# Mutating a minibinder against a Microvirga nuclear transport factor 2 family protein

The binder covers a patchwork of loops, strands and part of a helix on its target, a nuclear transport factor 2 family protein from Microvirga. This surface mixes nonpolar proline, valine and leucine side chains with polar groups and positively charged arginine and lysine. The binder is a 71-residue miniprotein that meets it with strands and a loop.

Target sequence: MPMTRTGALVAGLLFWGVSGPAAGQTMPAEQLMEADRAFNAMGQREGVGKAFIAYAADAPIMLRPPNMPILGKAELVEVFSKVTDSSLTWEPLKAEIAGSQDLGYTFGRYKVHQNGEVKLHGAYVTIWKKQPDGSWKYVLDGGGATPREVQKP

Starting binder sequence: MKVRIKIEKLPQTNPMRSAYLVKLEREEDGKELAEMVLHVTPKGEYEVEIVEGEFSEEIIKEVIKRVKKLE

This is the structural model for those sequences.
Amino acid sequence: MPMTRTGALVAGLLFWGVSGPAAGQTMPAEQLMEADRAFNAMGQREGVGKAFIAYAADAPIMLRPPNMPILGKAELVEVFSKVTDSSLTWEPLKAEIAGSQDLGYTFGRYKVHQNGEVKLHGAYVTIWKKQPDGSWKYVLDGGGATPREVQKP
Amino acid sequence: MKVRIKIEKLPQTNPMRSAYLVKLEREEDGKELAEMVLHVTPKGEYEVEIVEGEFSEEIIKEVIKRVKKLE
Repeated sequence: MPMTRTGALVAGLLFWGVSGPAAGQTMPAEQLMEADRAFNAMGQREGVGKAFIAYAADAPIMLRPPNMPILGKAELVEVFSKVTDSSLTWEPLKAEIAGSQDLGYTFGRYKVHQNGEVKLHGAYVTIWKKQPDGSWKYVLDGGGATPREVQKP
Repeated sequence: MKVRIKIEKLPQTNPMRSAYLVKLEREEDGKELAEMVLHVTPKGEYEVEIVEGEFSEEIIKEVIKRVKKLE
């Protein structure tokens, strides 16, 4: 039973299954962190109410237990147009973004300040959607008070 | 055991309600036993957000009575 063995094997393998630095590993999720930081910075500069209105997408949801949620832009504007102070501060601690790179979340902590003192700690989640103009706006926001300052996960 | 109820109005950071920070302290040594936020809606409804510990119904009623005097 002879075997034929003639055959030049041209091995032109050009792909590695090597994971290099992922192009989106840091930049897309960092965009959400920066959007949330800019959101807070506007709140401090121009007032929390204006910031929450400016950063809202077209159909925002705001969870506020034990209260009923705010549903939609018109209700959110009605409510937040009455908020004029900057007593609330917040800071994102973590972000993750979908593979589509147009939807993701920030998780963070907030503080309520009074007379130079932190009176209340809390935690929050904000869900962001990339807008047609390339900006980020929130589609969902929610959180609640914590007995102590939340630490980075 | 004797407890002290401490109530402090928070800044208006939630546009739909006033909020009061409420702490229970043990009078003996000032140890914090419990904490809640009492929310007062524009319609005058009261909603409790427990942060830590427990509040009896009797204490919650007393807190609401005191908060009504502050409004």

Every structure here is modelled, and every binding verdict is a prediction drawn from the modelled interface, not a measurement. Each mutant is made from, and compared with, the parent sequence, meaning the best design so far. Target residues are always identified as the target's, and all others belong to the binder.

1. Q: M16 sits in a loop against target V79, and V51, on the fourth strand, rests on target T146 and P147. What is the binding verdict on M16R with V51F? A: Unfavorable: weaker predicted binding. The mutant has no reliable placement on the target. A charge beside the target's valine or an oversized ring at position 51 could be responsible, but the effects cannot be separated.

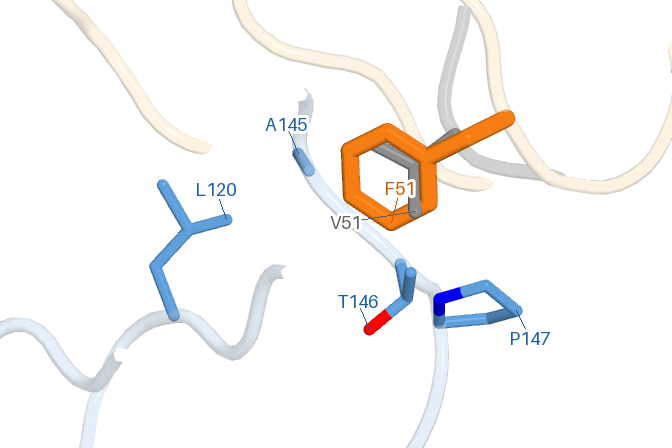
V51F beside target L120, A145, T146 and P147, with the old side chain gray, the new one orange and target residues blue. In every panel, a dashed line is a polar contact in that particular model; the discussion ignores those that don't recur across predictions.

2. Q: E8, on the first strand, forms a salt bridge with target K119, while E47, on the fourth, lies against target P66. Is binding up, down or flat after E8K with E47L? A: Down, by prediction. No dependable bound arrangement emerges. E8K plausibly turns attraction to the target's lysine into repulsion, although E47L may contribute.

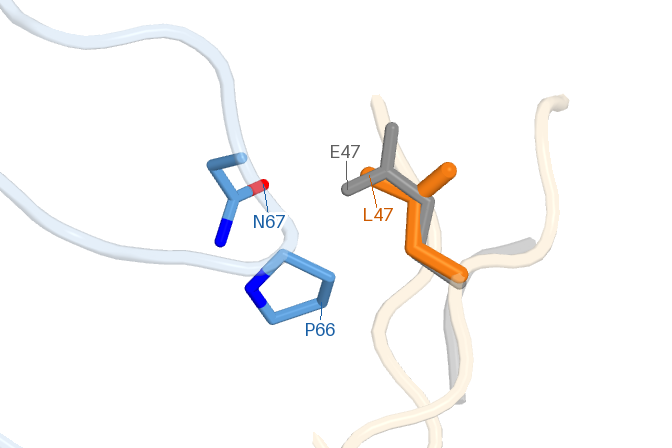
E47L with target P66 and N67.

3. Q: Loop residue N14 grazes target R64, and E49, on the fourth strand, hydrogen-bonds to the backbone of target A145. Does N14Q with E49I damage binding? A: It doesn't; predicted binding is stable, and the parent sequence stays. Q14 brushes target R64 and N67. I49 settles against target P66, while H39 loses its contact with that proline. New nonpolar packing may offset what is lost.

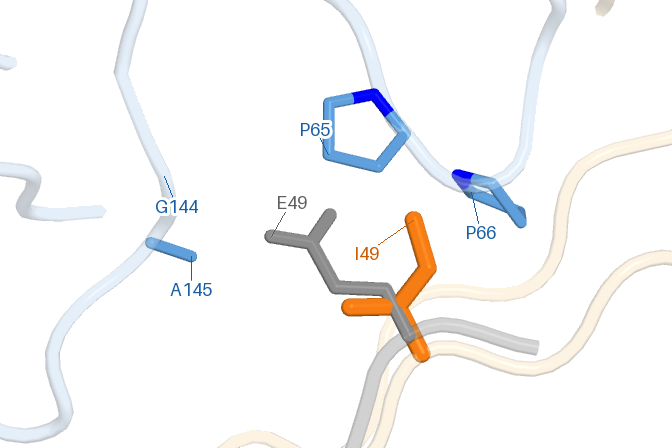
E49I among target P65, P66, G144 and A145.

4. Q: M16 leans on target V79. Is M16L a gain or a loss for binding? A: Seemingly neither; the prediction is a wash, and the mutation is not kept. Leucine touches the same valine, which suggests that one medium-sized nonpolar side chain can stand in for another here.

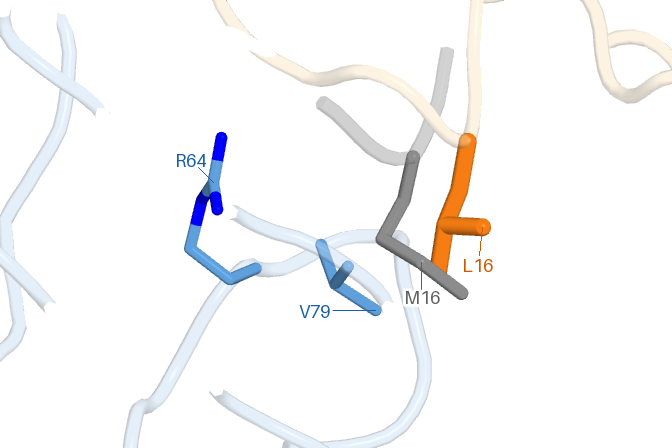
M16L near target R64 and V79.

5. Q: Loop residue P15 nestles against target V79, F80 and V83, and E49 bonds to the backbone of target A145. What is the verdict on P15M with E49A? A: Indifferent: no real change in predicted binding, so the parent sequence stands. M15 reaches target K82 instead, A49 touches target P66, and E8 gains a hydrogen bond to target Q114. The new contacts may roughly repay the old ones.

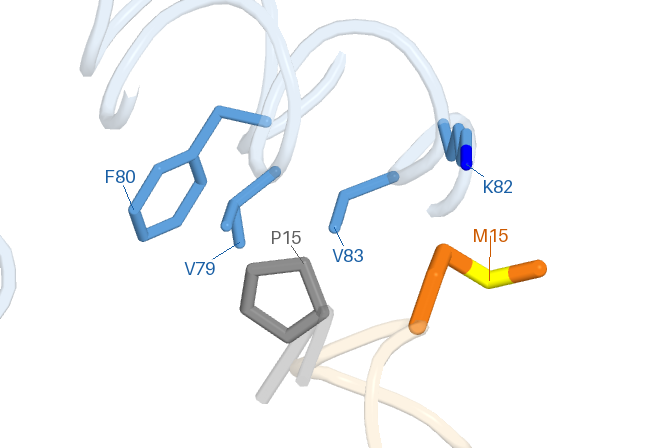
P15M with target V79, F80, K82 and V83.

6. Q: E47 contacts target P66, and V51 contacts target T146 and P147. Up, down or flat: where does binding go after E47W with V51F? A: Down, as computed. The complex is too uncertain for new contacts to be read. Two aromatic rings on one strand may be more bulk than this surface accepts. V51F also appears in mutant 1, which makes it a suspect without isolating it.

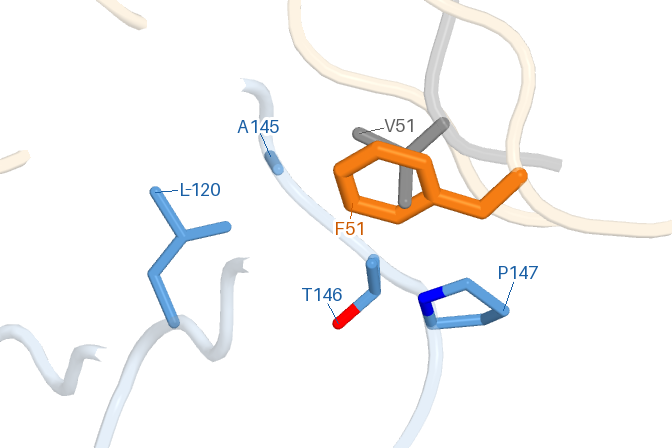
V51F alongside target L120, A145, T146 and P147.

7. Q: On the fourth strand, V48 only skims target P66, and E49 hydrogen-bonds to the backbone of target A145. Does V48I with E49R damage binding? A: It does; predicted binding suffers. The binder finds no convincing position. Arginine is long and brings positive charge toward a region that includes target R64, so it is the likelier cause, though V48I is not cleared.

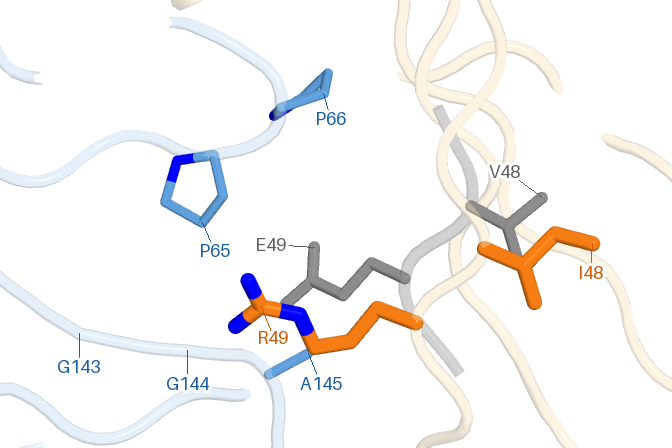
E49R and V48I with target P65, P66, G143, G144 and A145.

8. Q: The side chain of M16 reaches target V79. Would you call M16A a gain or a loss? A: Apparently neither; predicted binding holds level, and methionine stays. Alanine makes no consistent contact with the target, so the methionine's packing seems to contribute little in this parent sequence.

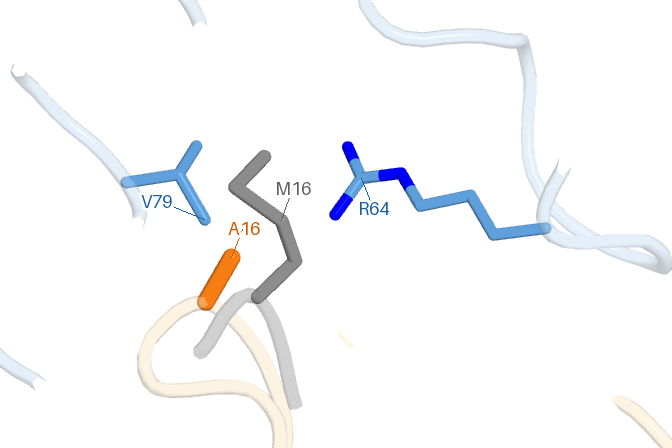
M16A near target R64 and V79.

9. Q: Loop residue R17 lies against target N67, close to the positive charge of target R64. What is the verdict on R17A? A: Favorable: much stronger predicted binding, and this mutant becomes the parent sequence. A17 hardly reaches target N67, while neighboring M16 gains contact with target I70. Removing the arginine probably relieves charge repulsion and may let the loop settle onto the nonpolar surface nearby.

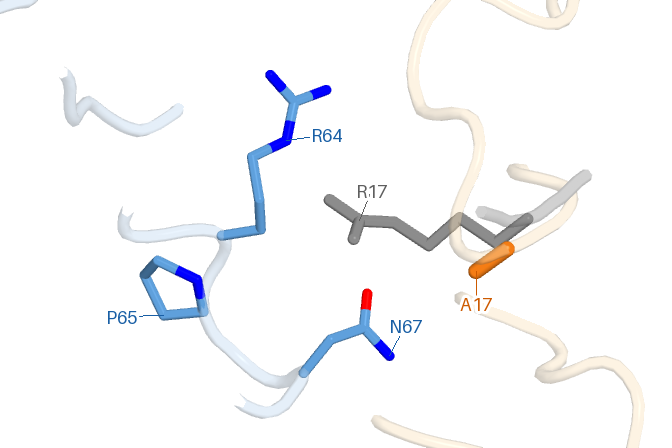
R17A beside target R64, P65 and N67.

10. Q: Loop residue T13 touches target S87 and L88, and V37, on the third strand, meets target L120. Is binding up, down or flat after T13V with V37T? A: Down, in the prediction. V13 makes only glancing contact with target D85, S87, L88 and V112, while T37 still meets target L120. Looser loop packing or a hydroxyl pressed against leucine could explain the decline.

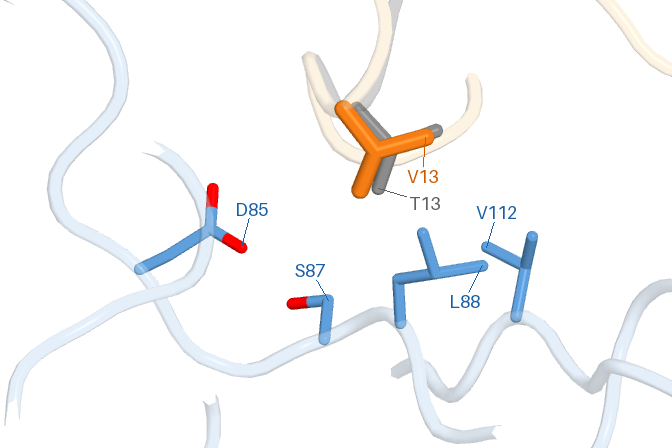
T13V among target D85, S87, L88 and V112.

11. Q: L21, on the second strand, rests against target K119. Does L21W damage binding? A: It does; modelled binding weakens. Tryptophan only brushes target K119 and L120, and E8 loses its packing against that lysine. The large ring seems to fit poorly and to disturb a neighboring contact.

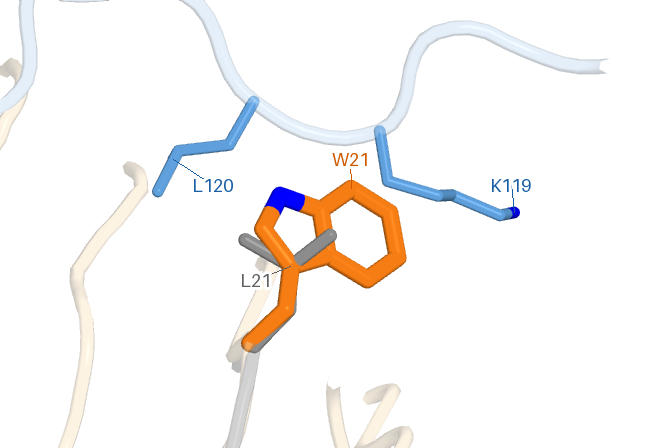
L21W with target K119 and L120.

12. Q: V37 makes a nonpolar contact with target L120. Is V37N a gain or a loss? A: Seemingly a large loss of predicted binding. No trustworthy bound structure remains. A polar amide probably pays to shed water beside leucine and gets no hydrogen bond in return. That reading also fits V37T in mutant 10, although only V37N isolates the position.

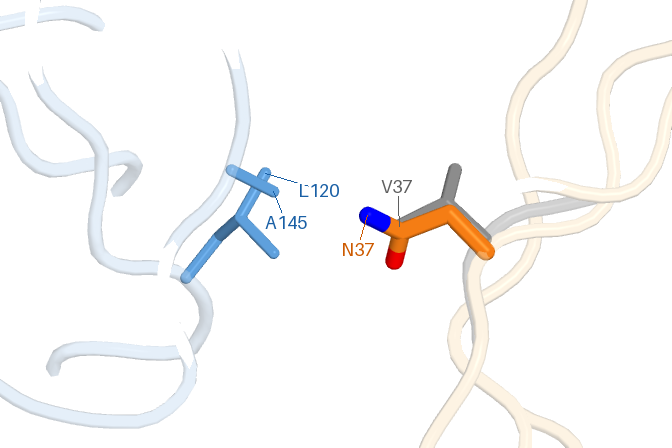
V37N near target L120 and A145.

13. Q: Loop residue P11 sits against target S87, V112 and Q114. What is the verdict on P11S? A: Indifferent: no real change is predicted, and proline is retained. S11 hydrogen-bonds to target S87 and makes a backbone hydrogen bond with target Q114. E8 also bonds to that glutamine, while T13 loses contact with target L88. Polar bonds appear to compensate for lost packing.

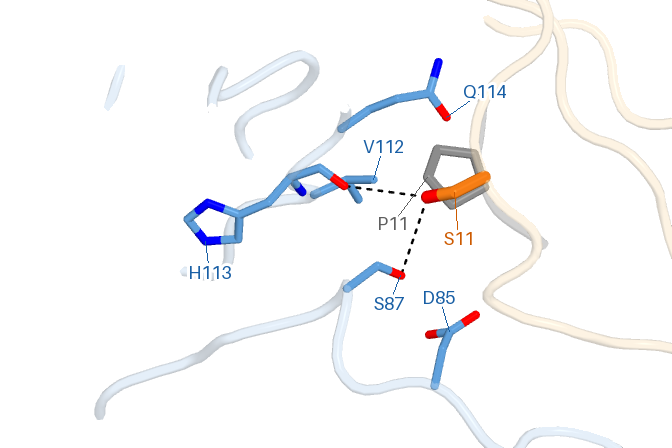
P11S with target D85, S87, V112, H113 and Q114.

14. Q: L21 lies along target K119. Up, down or flat: how does binding move after L21F? A: Down, as modelled. Phenylalanine contacts target L120 instead, and L10 loses its contact with target K119. As with tryptophan, an aromatic ring here seems to unsettle the packing around the target's lysine.

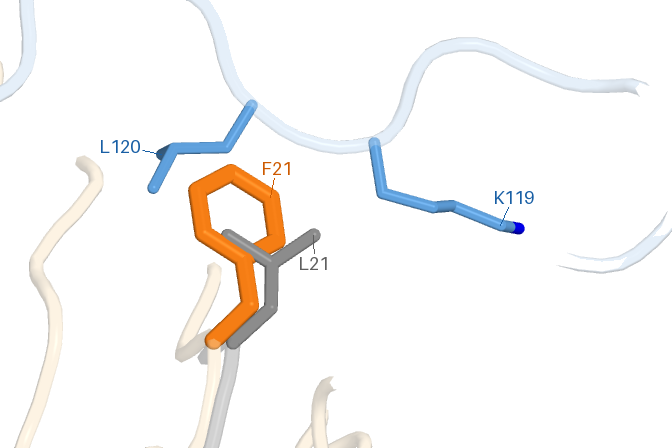
L21F beside target K119 and L120.

15. Q: M16 now touches target N67, I70 and V79, and E47 touches target P66. Does M16L with E47H damage binding? A: It doesn't; predicted binding improves, and both mutations enter the parent sequence. L16 keeps those contacts and adds a backbone hydrogen bond with target N67, while H47 stays against target P66. M16L alone is neutral in mutant 4, so the gain may come from histidine, from leucine fitting better after R17A, or from both.

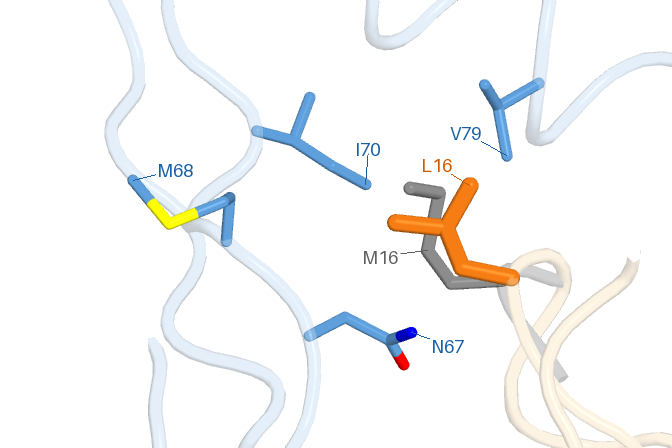
M16L among target N67, M68, I70 and V79.

16. Q: A17 in the loop and T41 on the third strand each make faint contact with target N67. Is A17R with T41I a gain or a loss? A: Seemingly a loss, and the predicted drop is large. R17 hydrogen-bonds to target N67 and to the backbone of target R64 and P65. Both new side chains touch target P66, while T13 loses target L88. The added bonds do not explain the result. Restoring positive charge near target R64 is a likely cost, consistent with mutant 9, though T41I may share the blame.

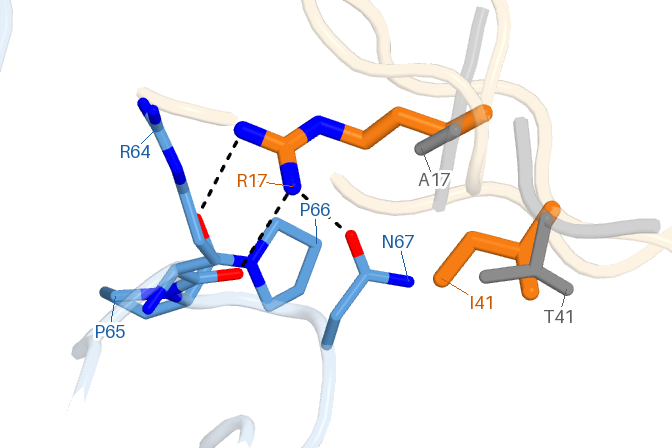
A17R and T41I with target R64, P65, P66 and N67.

17. Q: E49 bonds to the backbone of target A145, and E52, on the same strand, rests on target P147 and forms a salt bridge with target R148. What is the verdict on E49H with E52Q? A: Unfavorable: much weaker predicted binding. H49 touches target A145 and Q52 touches target P147, but the hydrogen bond and salt bridge are gone. Since mutants 3 and 5 tolerate losing E49, the missing charge at position 52 is the stronger suspect, though histidine may also fit badly.

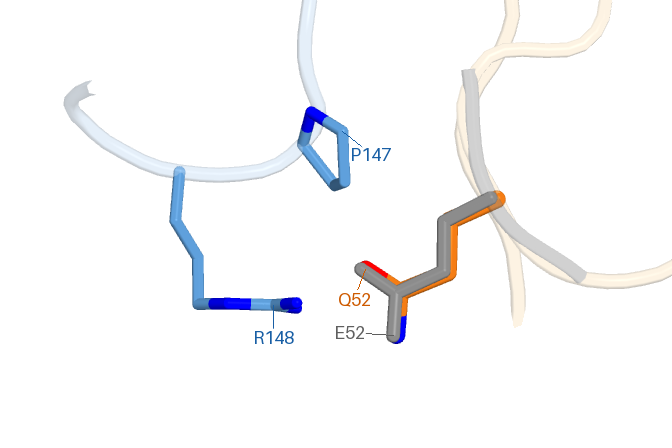
E52Q beside target P147 and R148.

18. Q: T13 contacts target L88, while N14 lies against target R64 and hydrogen-bonds to target N67. Is binding up, down or flat after T13V with N14E? A: Up, by prediction, and both mutations are kept. V13 fits against target D85, S87 and L88. E14 forms a salt bridge with target R64 and touches target P65. E49 also pairs with that arginine and meets target P66, and T41 reaches target M68. Meanwhile, L16 gives up its packing with target N67, and H47 leaves target P66. Charge pairing plausibly drives the gain, but neither mutation is tested alone, and T13V also appears in the weaker-ranked mutant 10.

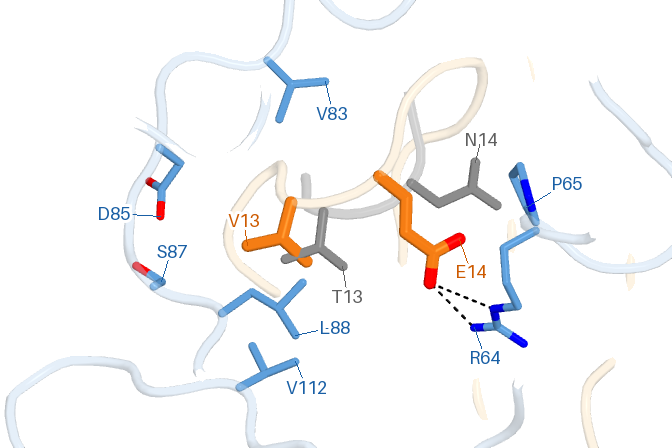
T13V and N14E with target R64, P65, V83, D85, S87, L88 and V112.

The best design is mutant 18, which carries T13V, N14E, M16L, R17A and E47H. Its interface is modelled with confidence, and its predicted binding is far better than that of the starting design.

Final binder sequence: MKVRIKIEKLPQVEPLASAYLVKLEREEDGKELAEMVLHVTPKGEYHVEIVEGEFSEEIIKEVIKRVKKLE

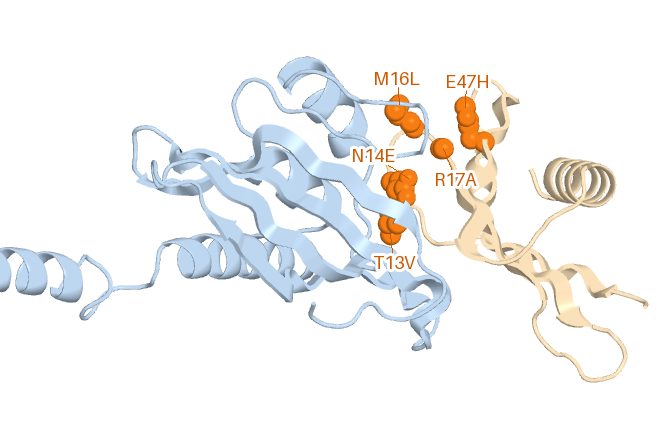
The whole final complex, with the target pale blue, the binder pale orange and side chains that differ from the start as orange spheres.

The predictions favor a binder that complements this target's positive charges. The clearest single gain comes from replacing arginine with a small, uncharged alanine at position 17, near target R64. In the final design, E14 and E49 pair with that target arginine, E8 with target K119, and E52 with target R148.

Between these charges, the predictions favor nonpolar side chains of modest size. The best supported are V37 against target L120 and L21 against target K119. P15 and L16 cover the patch around target I70 and V79, V13 meets target L88, and V51 lies along target A145 to P147. H47 ends up against target M68, though its own contribution is unresolved. Positions 11 and 15 appear more forgiving, accepting serine and methionine respectively in the mutants tried.

The changes to avoid are aromatic rings at position 21, polar side chains at 37 and arginine at 17. Paired mutations also argue, less firmly, against positive charge at 8, 16 or 49, large aromatics at 47 or 51, and removing the acid at 52. On this surface, matching charge and size appears to matter more for predicted binding than simply adding contacts.